Designing a minibinder against a Calx-beta domain-containing protein

The surface this binder covers on its target, a Calx-beta domain-containing protein, spans several strands, the neighbouring loops and a helical stretch near the N-terminus. It mixes hydrophobic side chains with charged ones. All structures and binding effects here are computed estimates that would still need testing at the bench.

Target sequence: MADLWSIISANYKTVGLTVPSNTPYVPVEPTLYEGNWTGKYPDNKTFKITISNVTGFRAKVQYQSGGTNKFQEVLIKDNSFRIGDTKFTLTALGKAQIKNVVTDPSSGQTYLDQAYASRSS

Starting binder, 63 residues: ESEEDELEIELFDLMLDQMEEAKEQGGSYEELLEIYRKYVSKVSEENREKFKAAWLFLAEWLA

Structure prediction before any mutation:
């Protein structure tokens, strides 16, 4: 079969977009992730991310902010995982970067919220 | 770079992350297409051709 991934990768690099990952998922160390993570977005809206039952590359994650409450099994890769439109990226022991893509339901406008999270417990 | 450029890059990365996760979990072509439609509707008209081109290359492989 022709190397489709190479063709796709060349297209992405030509237009300057990030190349999709083709690396396999591998087990992670649970103690790096498990716990309660908190932080604030620039508008002072707080969030809480609870990570539990990390096994292999899977984890159970609860995201809470305002009236939003999400619970999902996630896959961890490259020190990161996604829950809905929120990306959690581990940056140091007990520290993480949060990128949240938000669509305003009244205007339909999409914007990027960024924050840092710390593990409190 | 600019806030608009950073948003477009993050939207593209999120789309690909969701597609990769769906494929890892045995996702159908229809599920991948819905992910594409979710994100392409959020990008500027200028960048929609890039998303469409990426989708066209990925659809044969992901399905």
């Amino acid at each position: 079969m022709a190397d489709l991934w190479s063709i796709i990768s060349a297209n992405y690099k030509t237009v300057g977009l990030t190349v999709p990952s083709n690396t396999p998922y591998v087990p992670v160390e649970p103690t790096l992730y498990e716990g309660n993570w908190t932080g604030k977005y620039p508008d002072n809206k707080t969030f809480k991310i609870t990570i539990s039952n990390v096994t292999g590359f899977r984890a159970k994650v609860q995201y809470q902010s305002g009236g939003t409450n999400k619970f999902q099994e996630v896959l961890i890769k490259d020190n990161s995982f996604r829950i809905g439109d929120t990306k959690f990226t581990l940056t140091a022991l007990g520290k993480a970067q949060i990128k949240n893509v938000v669509t305003d339901p009244s205007s339909g406008q999409t914007y990027l919220d960024q924050a840092y999270a710390s593990r409190s417990s | 770079e600019s806030e608009e450029d950073e948003l477009e890059i993050e939207l593209f990365d999120l789309m690909l992350d969701q597609m990769e996760e769906a494929k890892e979990q045995g996702g159908s072509y229809e599920e991948l297409l819905e992910i594409y439609r979710k994100y392409v509707s959020k990008v500027s008209e200028e960048n929609r051709e890039k998303f469409k081109a990426a989708w066209l290359f990925l659809a044969e492989w992901l399905a």

The binder's first helix supplies most of the interface, its second reaches target Asp85, and its third lies against the target's N-terminal stretch. Each candidate is made from the template, the best design so far.

With Leu11→Met + Phe57→Leu, predicted affinity is about the same. Binder Met11 settles against target Val101 and Thr110, which leucine only grazed, while binder Leu57 keeps target Ile7 and trades Asn11 for Leu4. The repacking brings no net benefit, and the starting design remains the template.

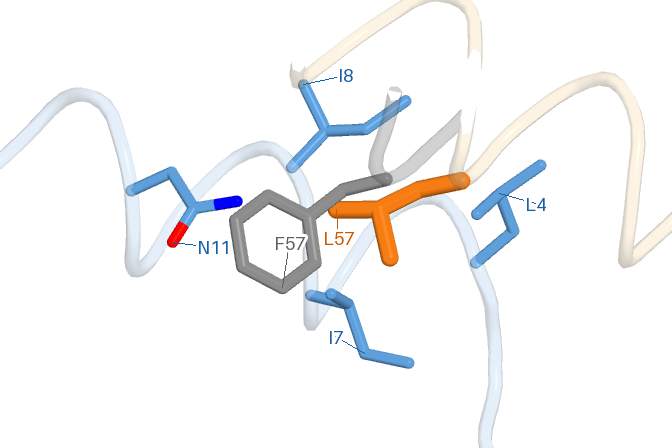
Phe57→Leu, with the old side chain in gray, the new one in orange, and target Leu4, Ile7, Ile8 and Asn11 in blue. Dashes in these pictures mark polar contacts in a single prediction; the description keeps to bonds found in a majority of the models.

Leu7→Phe + Tyr39→Ser decreases predicted affinity. Binder Leu7 lay against target Thr110, Tyr111 and Leu112, and binder Tyr39 hydrogen-bonded to target Asp85. This candidate cannot be placed reliably, so crowding by the new ring and loss of that bond are only possible explanations.

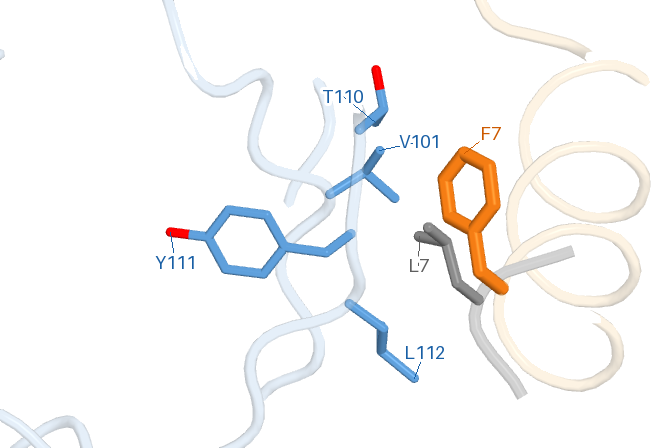
Leu7→Phe beside target Val101, Thr110, Tyr111 and Leu112.

On its own, Phe57→Leu leaves predicted affinity essentially unchanged. The leucine touches target Ile8 in place of Ile7 and Asn11, suggesting that the aromatic ring is dispensable in this template.

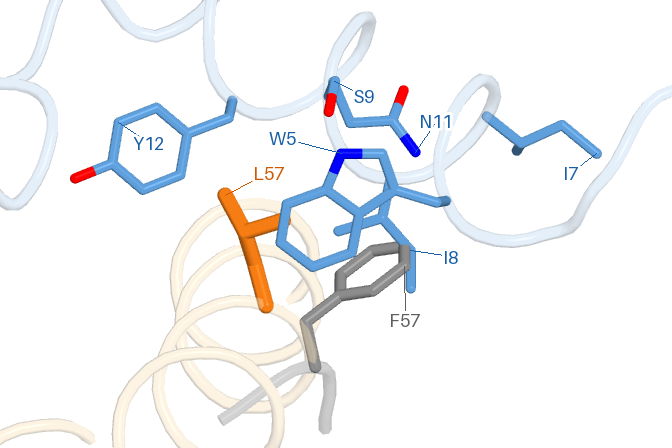
Phe57→Leu near target Ile7, Ile8, Asn11 and Tyr12.

Gln25→Met makes no appreciable difference to predicted affinity. Both side chains rest on target Leu75, and making that contact more hydrophobic appears to add nothing.

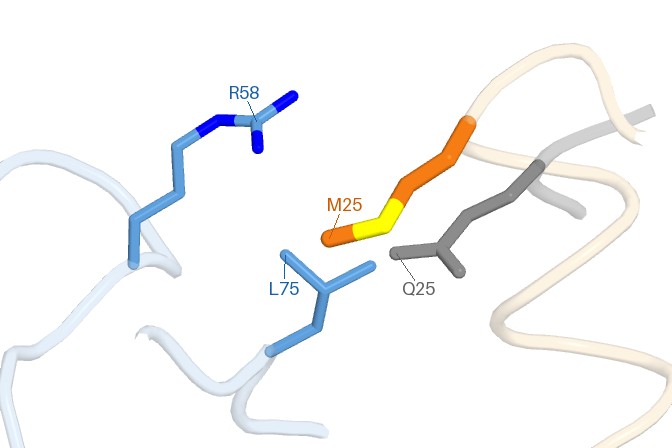
Gln25→Met with target Arg58 and Leu75.

For Glu10→Asn + Glu24→Lys, predicted affinity decreases sharply. Binder Glu10 formed a salt bridge with target Lys99 and touched Leu112, while binder Glu24 lay on target Tyr25 and Leu75. No dependable pose emerges. Asparagine may weaken the helix, and lysine may be unwelcome near the target's basic residues, but neither swap can be singled out.

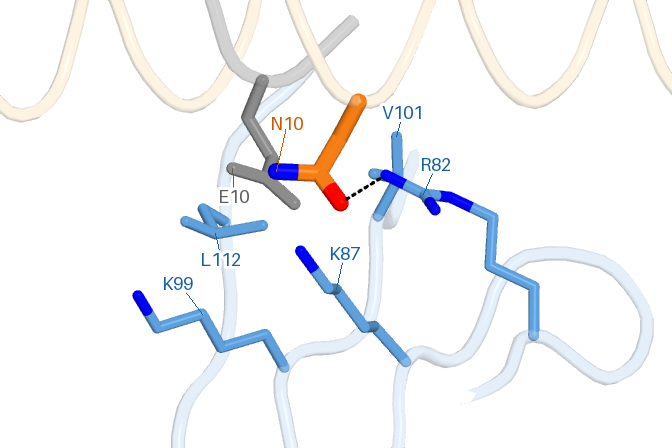
Glu10→Asn among target Arg82, Lys87, Lys99 and Leu112.

After Phe57→Lys, predicted affinity holds level. The lysine gives up target Ile7 and Asn11 without finding a lasting partner, while binder Trp61 picks up target Ser21. Binder position 57 again seems to contribute little.

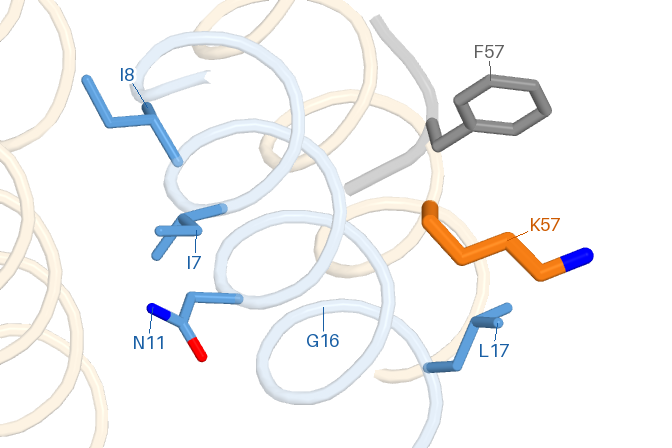
Phe57→Lys near target Ile7, Ile8 and Asn11.

Gln25→Asp + Trp61→Gln increases predicted affinity, and this candidate becomes the template. Binder position 25 exchanges its contact with target Leu75 for a salt bridge to Arg58, and binder position 61 moves from target Leu4 to the polar Asn22. Elsewhere, binder Phe12 and Leu16 gain contacts with target Pro20 and Thr18, respectively, and binder Glu10 pairs with target Arg82. Matching the charge of Arg58 is an attractive explanation, but removing the bulky tryptophan could matter as much.

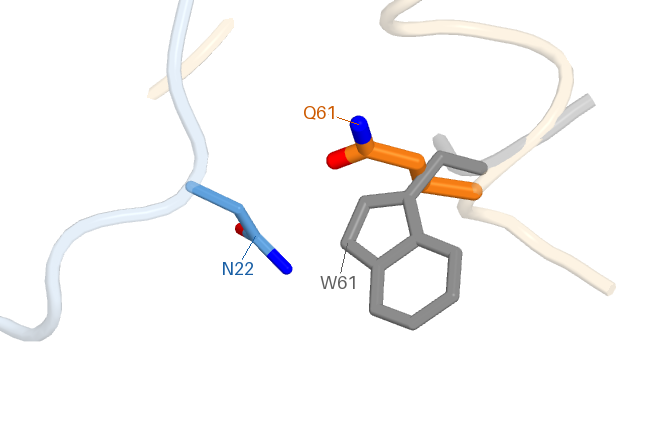
Trp61→Gln beside target Asn22, with the old binder laid onto the new pose.

With Glu6→Ala, predicted affinity scarcely moves. Alanine loses the hydrogen bond to target Gln114 and only brushes Leu112, so those contacts appear expendable. The template keeps its glutamate.

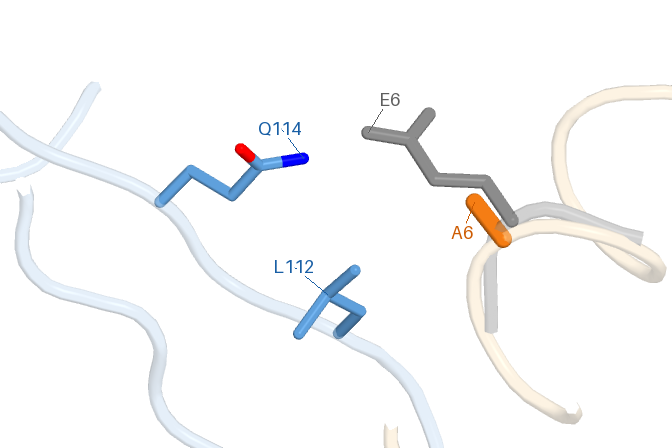
Glu6→Ala with target Leu112 and Gln114.

Glu10→Ala produces a large increase in predicted affinity and is carried forward. The glutamate had salt bridges to target Arg82 and Lys99 and lay against Val101 and Leu112, whereas alanine keeps only Leu112. Around it, binder Leu7 reaches target Val101, and binder Gln18 and Glu21 regain target Arg82, although binder Asp13 and Asp17 each lose a salt bridge. Plausibly, a small, helix-favoring residue fits this partly hydrophobic spot without the cost of stripping water from a carboxylate. Asparagine, tried earlier in a pair, is polar and a poorer helix former, so it would not offer the same advantages.

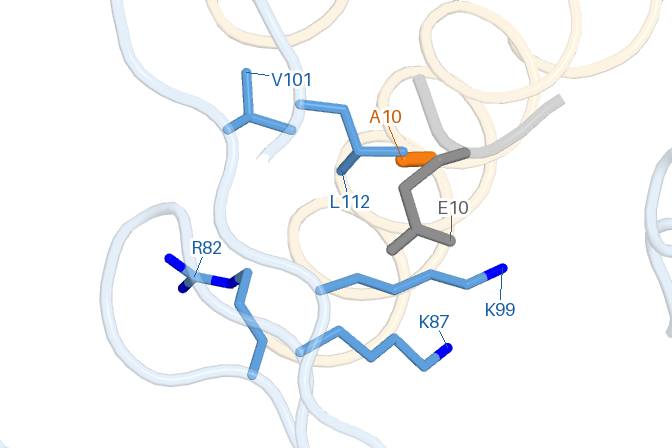
Glu10→Ala among target Arg82, Lys99, Val101 and Leu112.

Glu20→Asp gives much the same predicted affinity as the new template. The shorter acid preserves the salt bridge to target Lys77 and also touches Tyr25, so either length seems to serve.

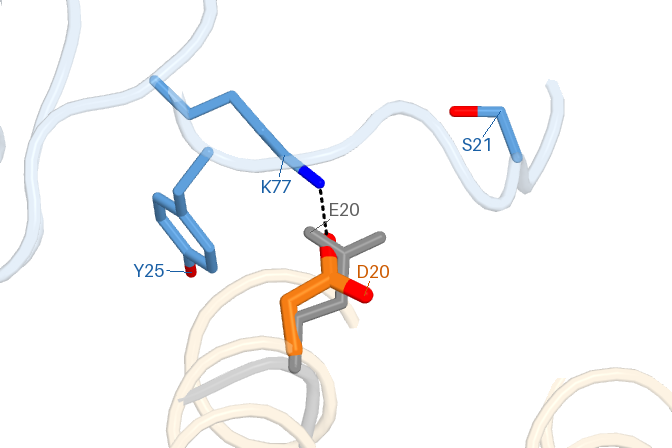
Glu20→Asp near target Ser21, Tyr25 and Lys77.

The swap Gln18→Ala has little effect on predicted affinity. Alanine still touches target Arg82, suggesting that the amide is unnecessary. Binder Tyr39 gains a hydrogen bond to target Asp85, while the third helix loses contacts with target Ser21 and Asn22.

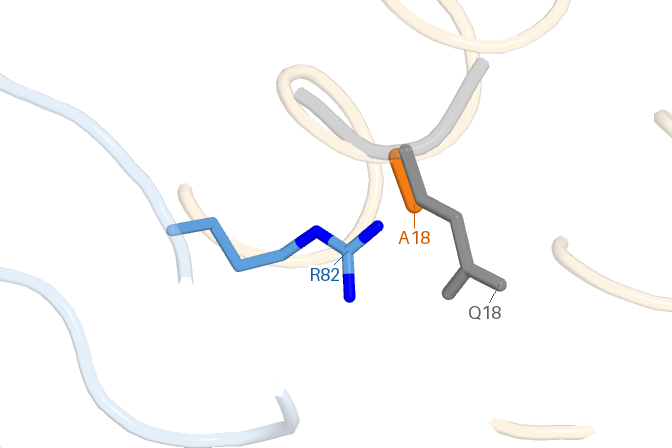
Gln18→Ala beside target Arg82.

When the swap is Leu16→Lys, predicted affinity stays roughly where it was. Lysine keeps the contact with target Pro20, probably through its aliphatic stem, but lets go of Thr18. Hydrogen bonds from binder Asp13 to target Thr18 and from binder Glu21 to target Tyr25 also disappear at no evident net cost.

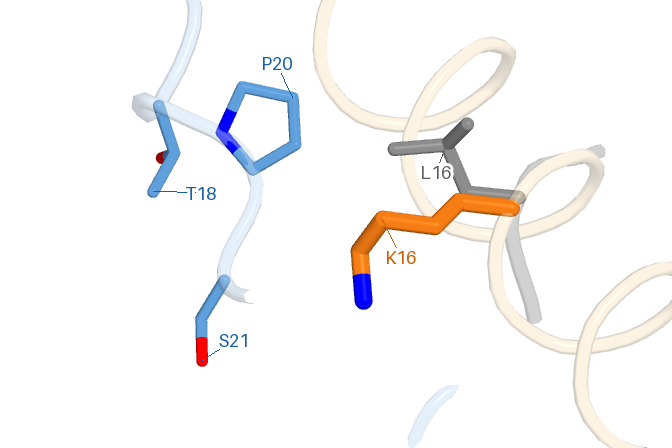
Leu16→Lys with target Thr18, Pro20 and Ser21.

Leu7→Ile is about neutral for predicted affinity. Isoleucine holds target Thr110 and Tyr111 but loses Val101 and Leu112. Binder Leu11 takes over the contact with target Val101, which may compensate.

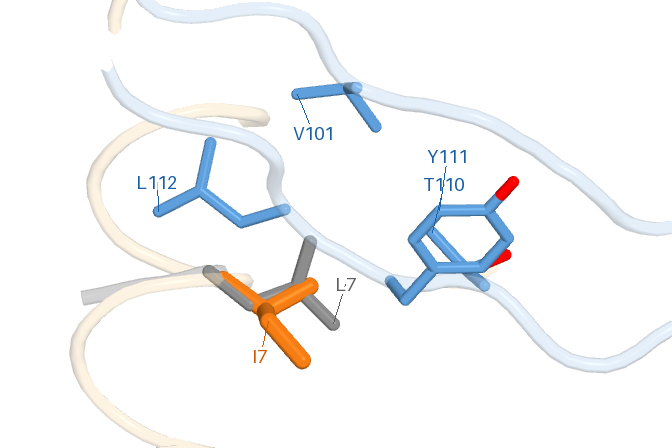
Leu7→Ile beside target Val101, Thr110, Tyr111 and Leu112.

With Asp13→Ser + Glu24→Asn, predicted affinity decreases. The binder shifts, and its Ser13 hydrogen-bonds to target Tyr12 and Lys87 instead of Thr18. Binder Asn24 retains target Tyr25 and Leu75 but no longer reaches the target's Phe57. Binder Phe12 and Leu16 also lose some packing on the target loop carrying Thr18 and Pro20. Removing two acids beside a basic surface may be responsible, though their effects cannot be separated.

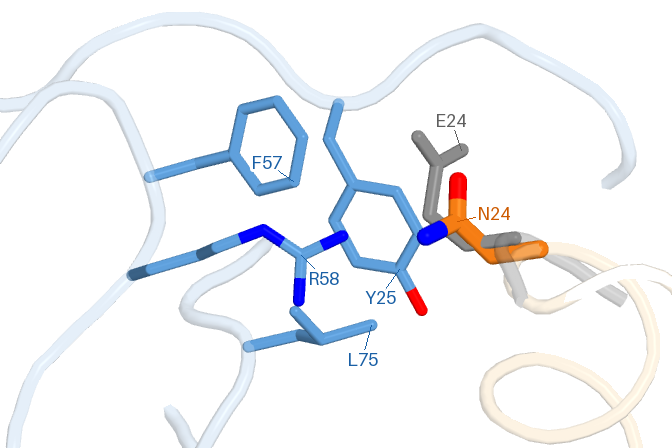
Glu24→Asn among target Tyr25, Phe57, Arg58 and Leu75.

Phe12→Leu + Leu14→Ala brings a large decrease in predicted affinity. Binder Phe12 spanned target Tyr12, Leu17 and Pro20, and leucine reaches only Leu17. Binder Leu14 lay against target Arg82, Asp85 and Val101, and alanine just skims Arg82. The binder moves, and new salt bridges from its Asp13 and Asp17 do not make up the difference. Lost hydrophobic bulk is the likely cause, at either position or both.

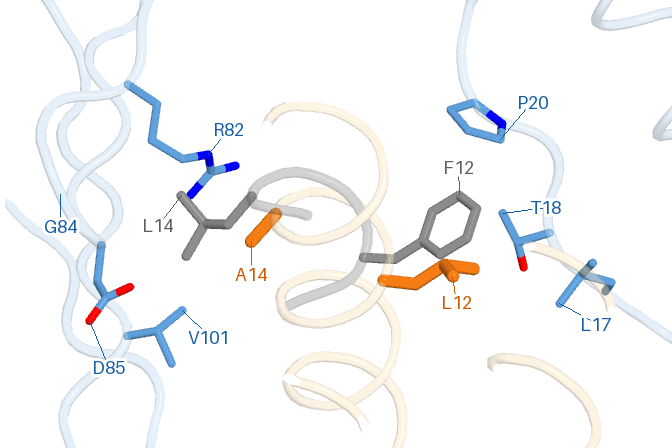
Leu14→Ala and Phe12→Leu with target Leu17, Pro20, Arg82, Asp85 and Val101.

Asp25→Glu leaves predicted affinity steady. The salt bridge to target Arg58 survives the extra methylene, as one might expect with so flexible a partner, and the template keeps aspartate.

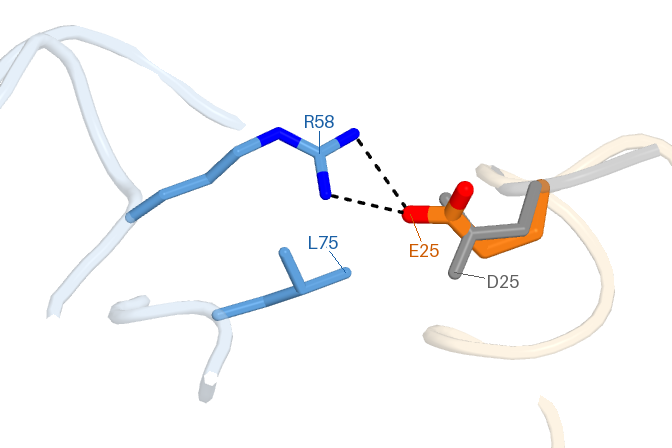
Asp25→Glu near target Arg58 and Leu75.

For Gln18→Glu, there is no real change in predicted affinity. The glutamate rests against target Arg82 as glutamine did, without forming a salt bridge, and binder Lys38 loses its pairing with target Asp85. Placing an acid beside an arginine is evidently no guarantee of a gain.

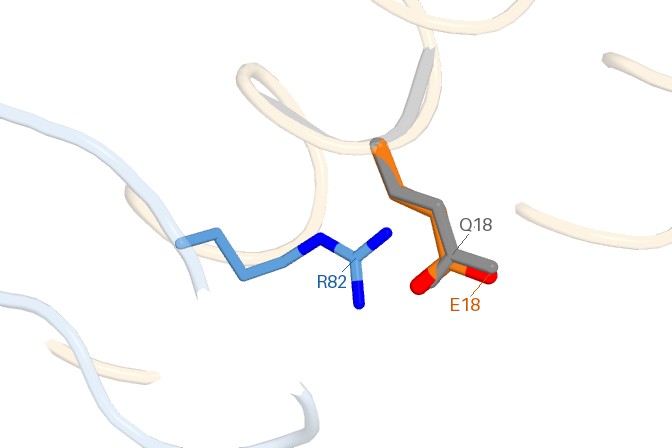
Gln18→Glu beside target Arg82.

The best design overall carries Glu10→Ala + Gln25→Asp + Trp61→Gln. Its predicted affinity is far higher than that of the starting binder, and its interface is modelled with confidence.

Final binder: ESEEDELEIALFDLMLDQMEEAKEDGGSYEELLEIYRKYVSKVSEENREKFKAAWLFLAEQLA

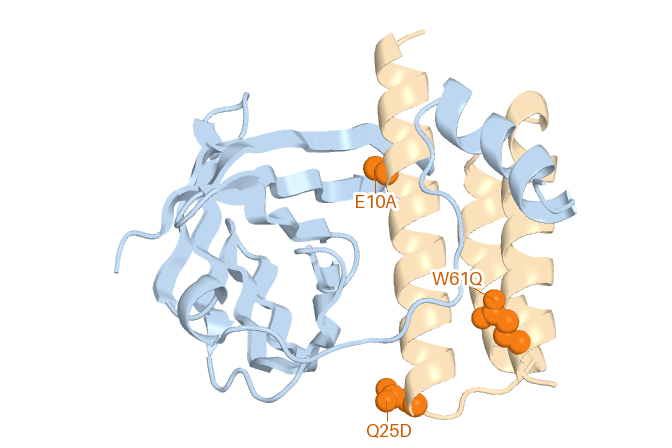
The whole final complex, with the target in pale blue, the binder in pale orange and the side chains that differ from the start as orange spheres.

Against this target, the predictions favor a first helix that combines hydrophobic packing with well-placed acids. The clearest preference is for alanine over glutamate at binder position 10, against target Leu112. Around it, the models favor an aliphatic residue at binder position 7, on target Thr110 and Tyr111, and keeping the bulk of binder Phe12 and Leu14, which were tested only together. Binder Asp17, Glu20, Glu21 and Asp25 pair with target Lys87, Lys77, Arg82 and Arg58, respectively. Either acid serves at binder positions 20 and 25, though the gain with Asp25 came jointly with Gln61. Binder positions 6, 16, 18 and 57 tolerate the swaps tried.

The changes to avoid are known only as pairs: shrinking binder positions 12 and 14, neutralizing 13 and 24, combining asparagine at 10 with lysine at 24, and combining phenylalanine at 7 with serine at 39.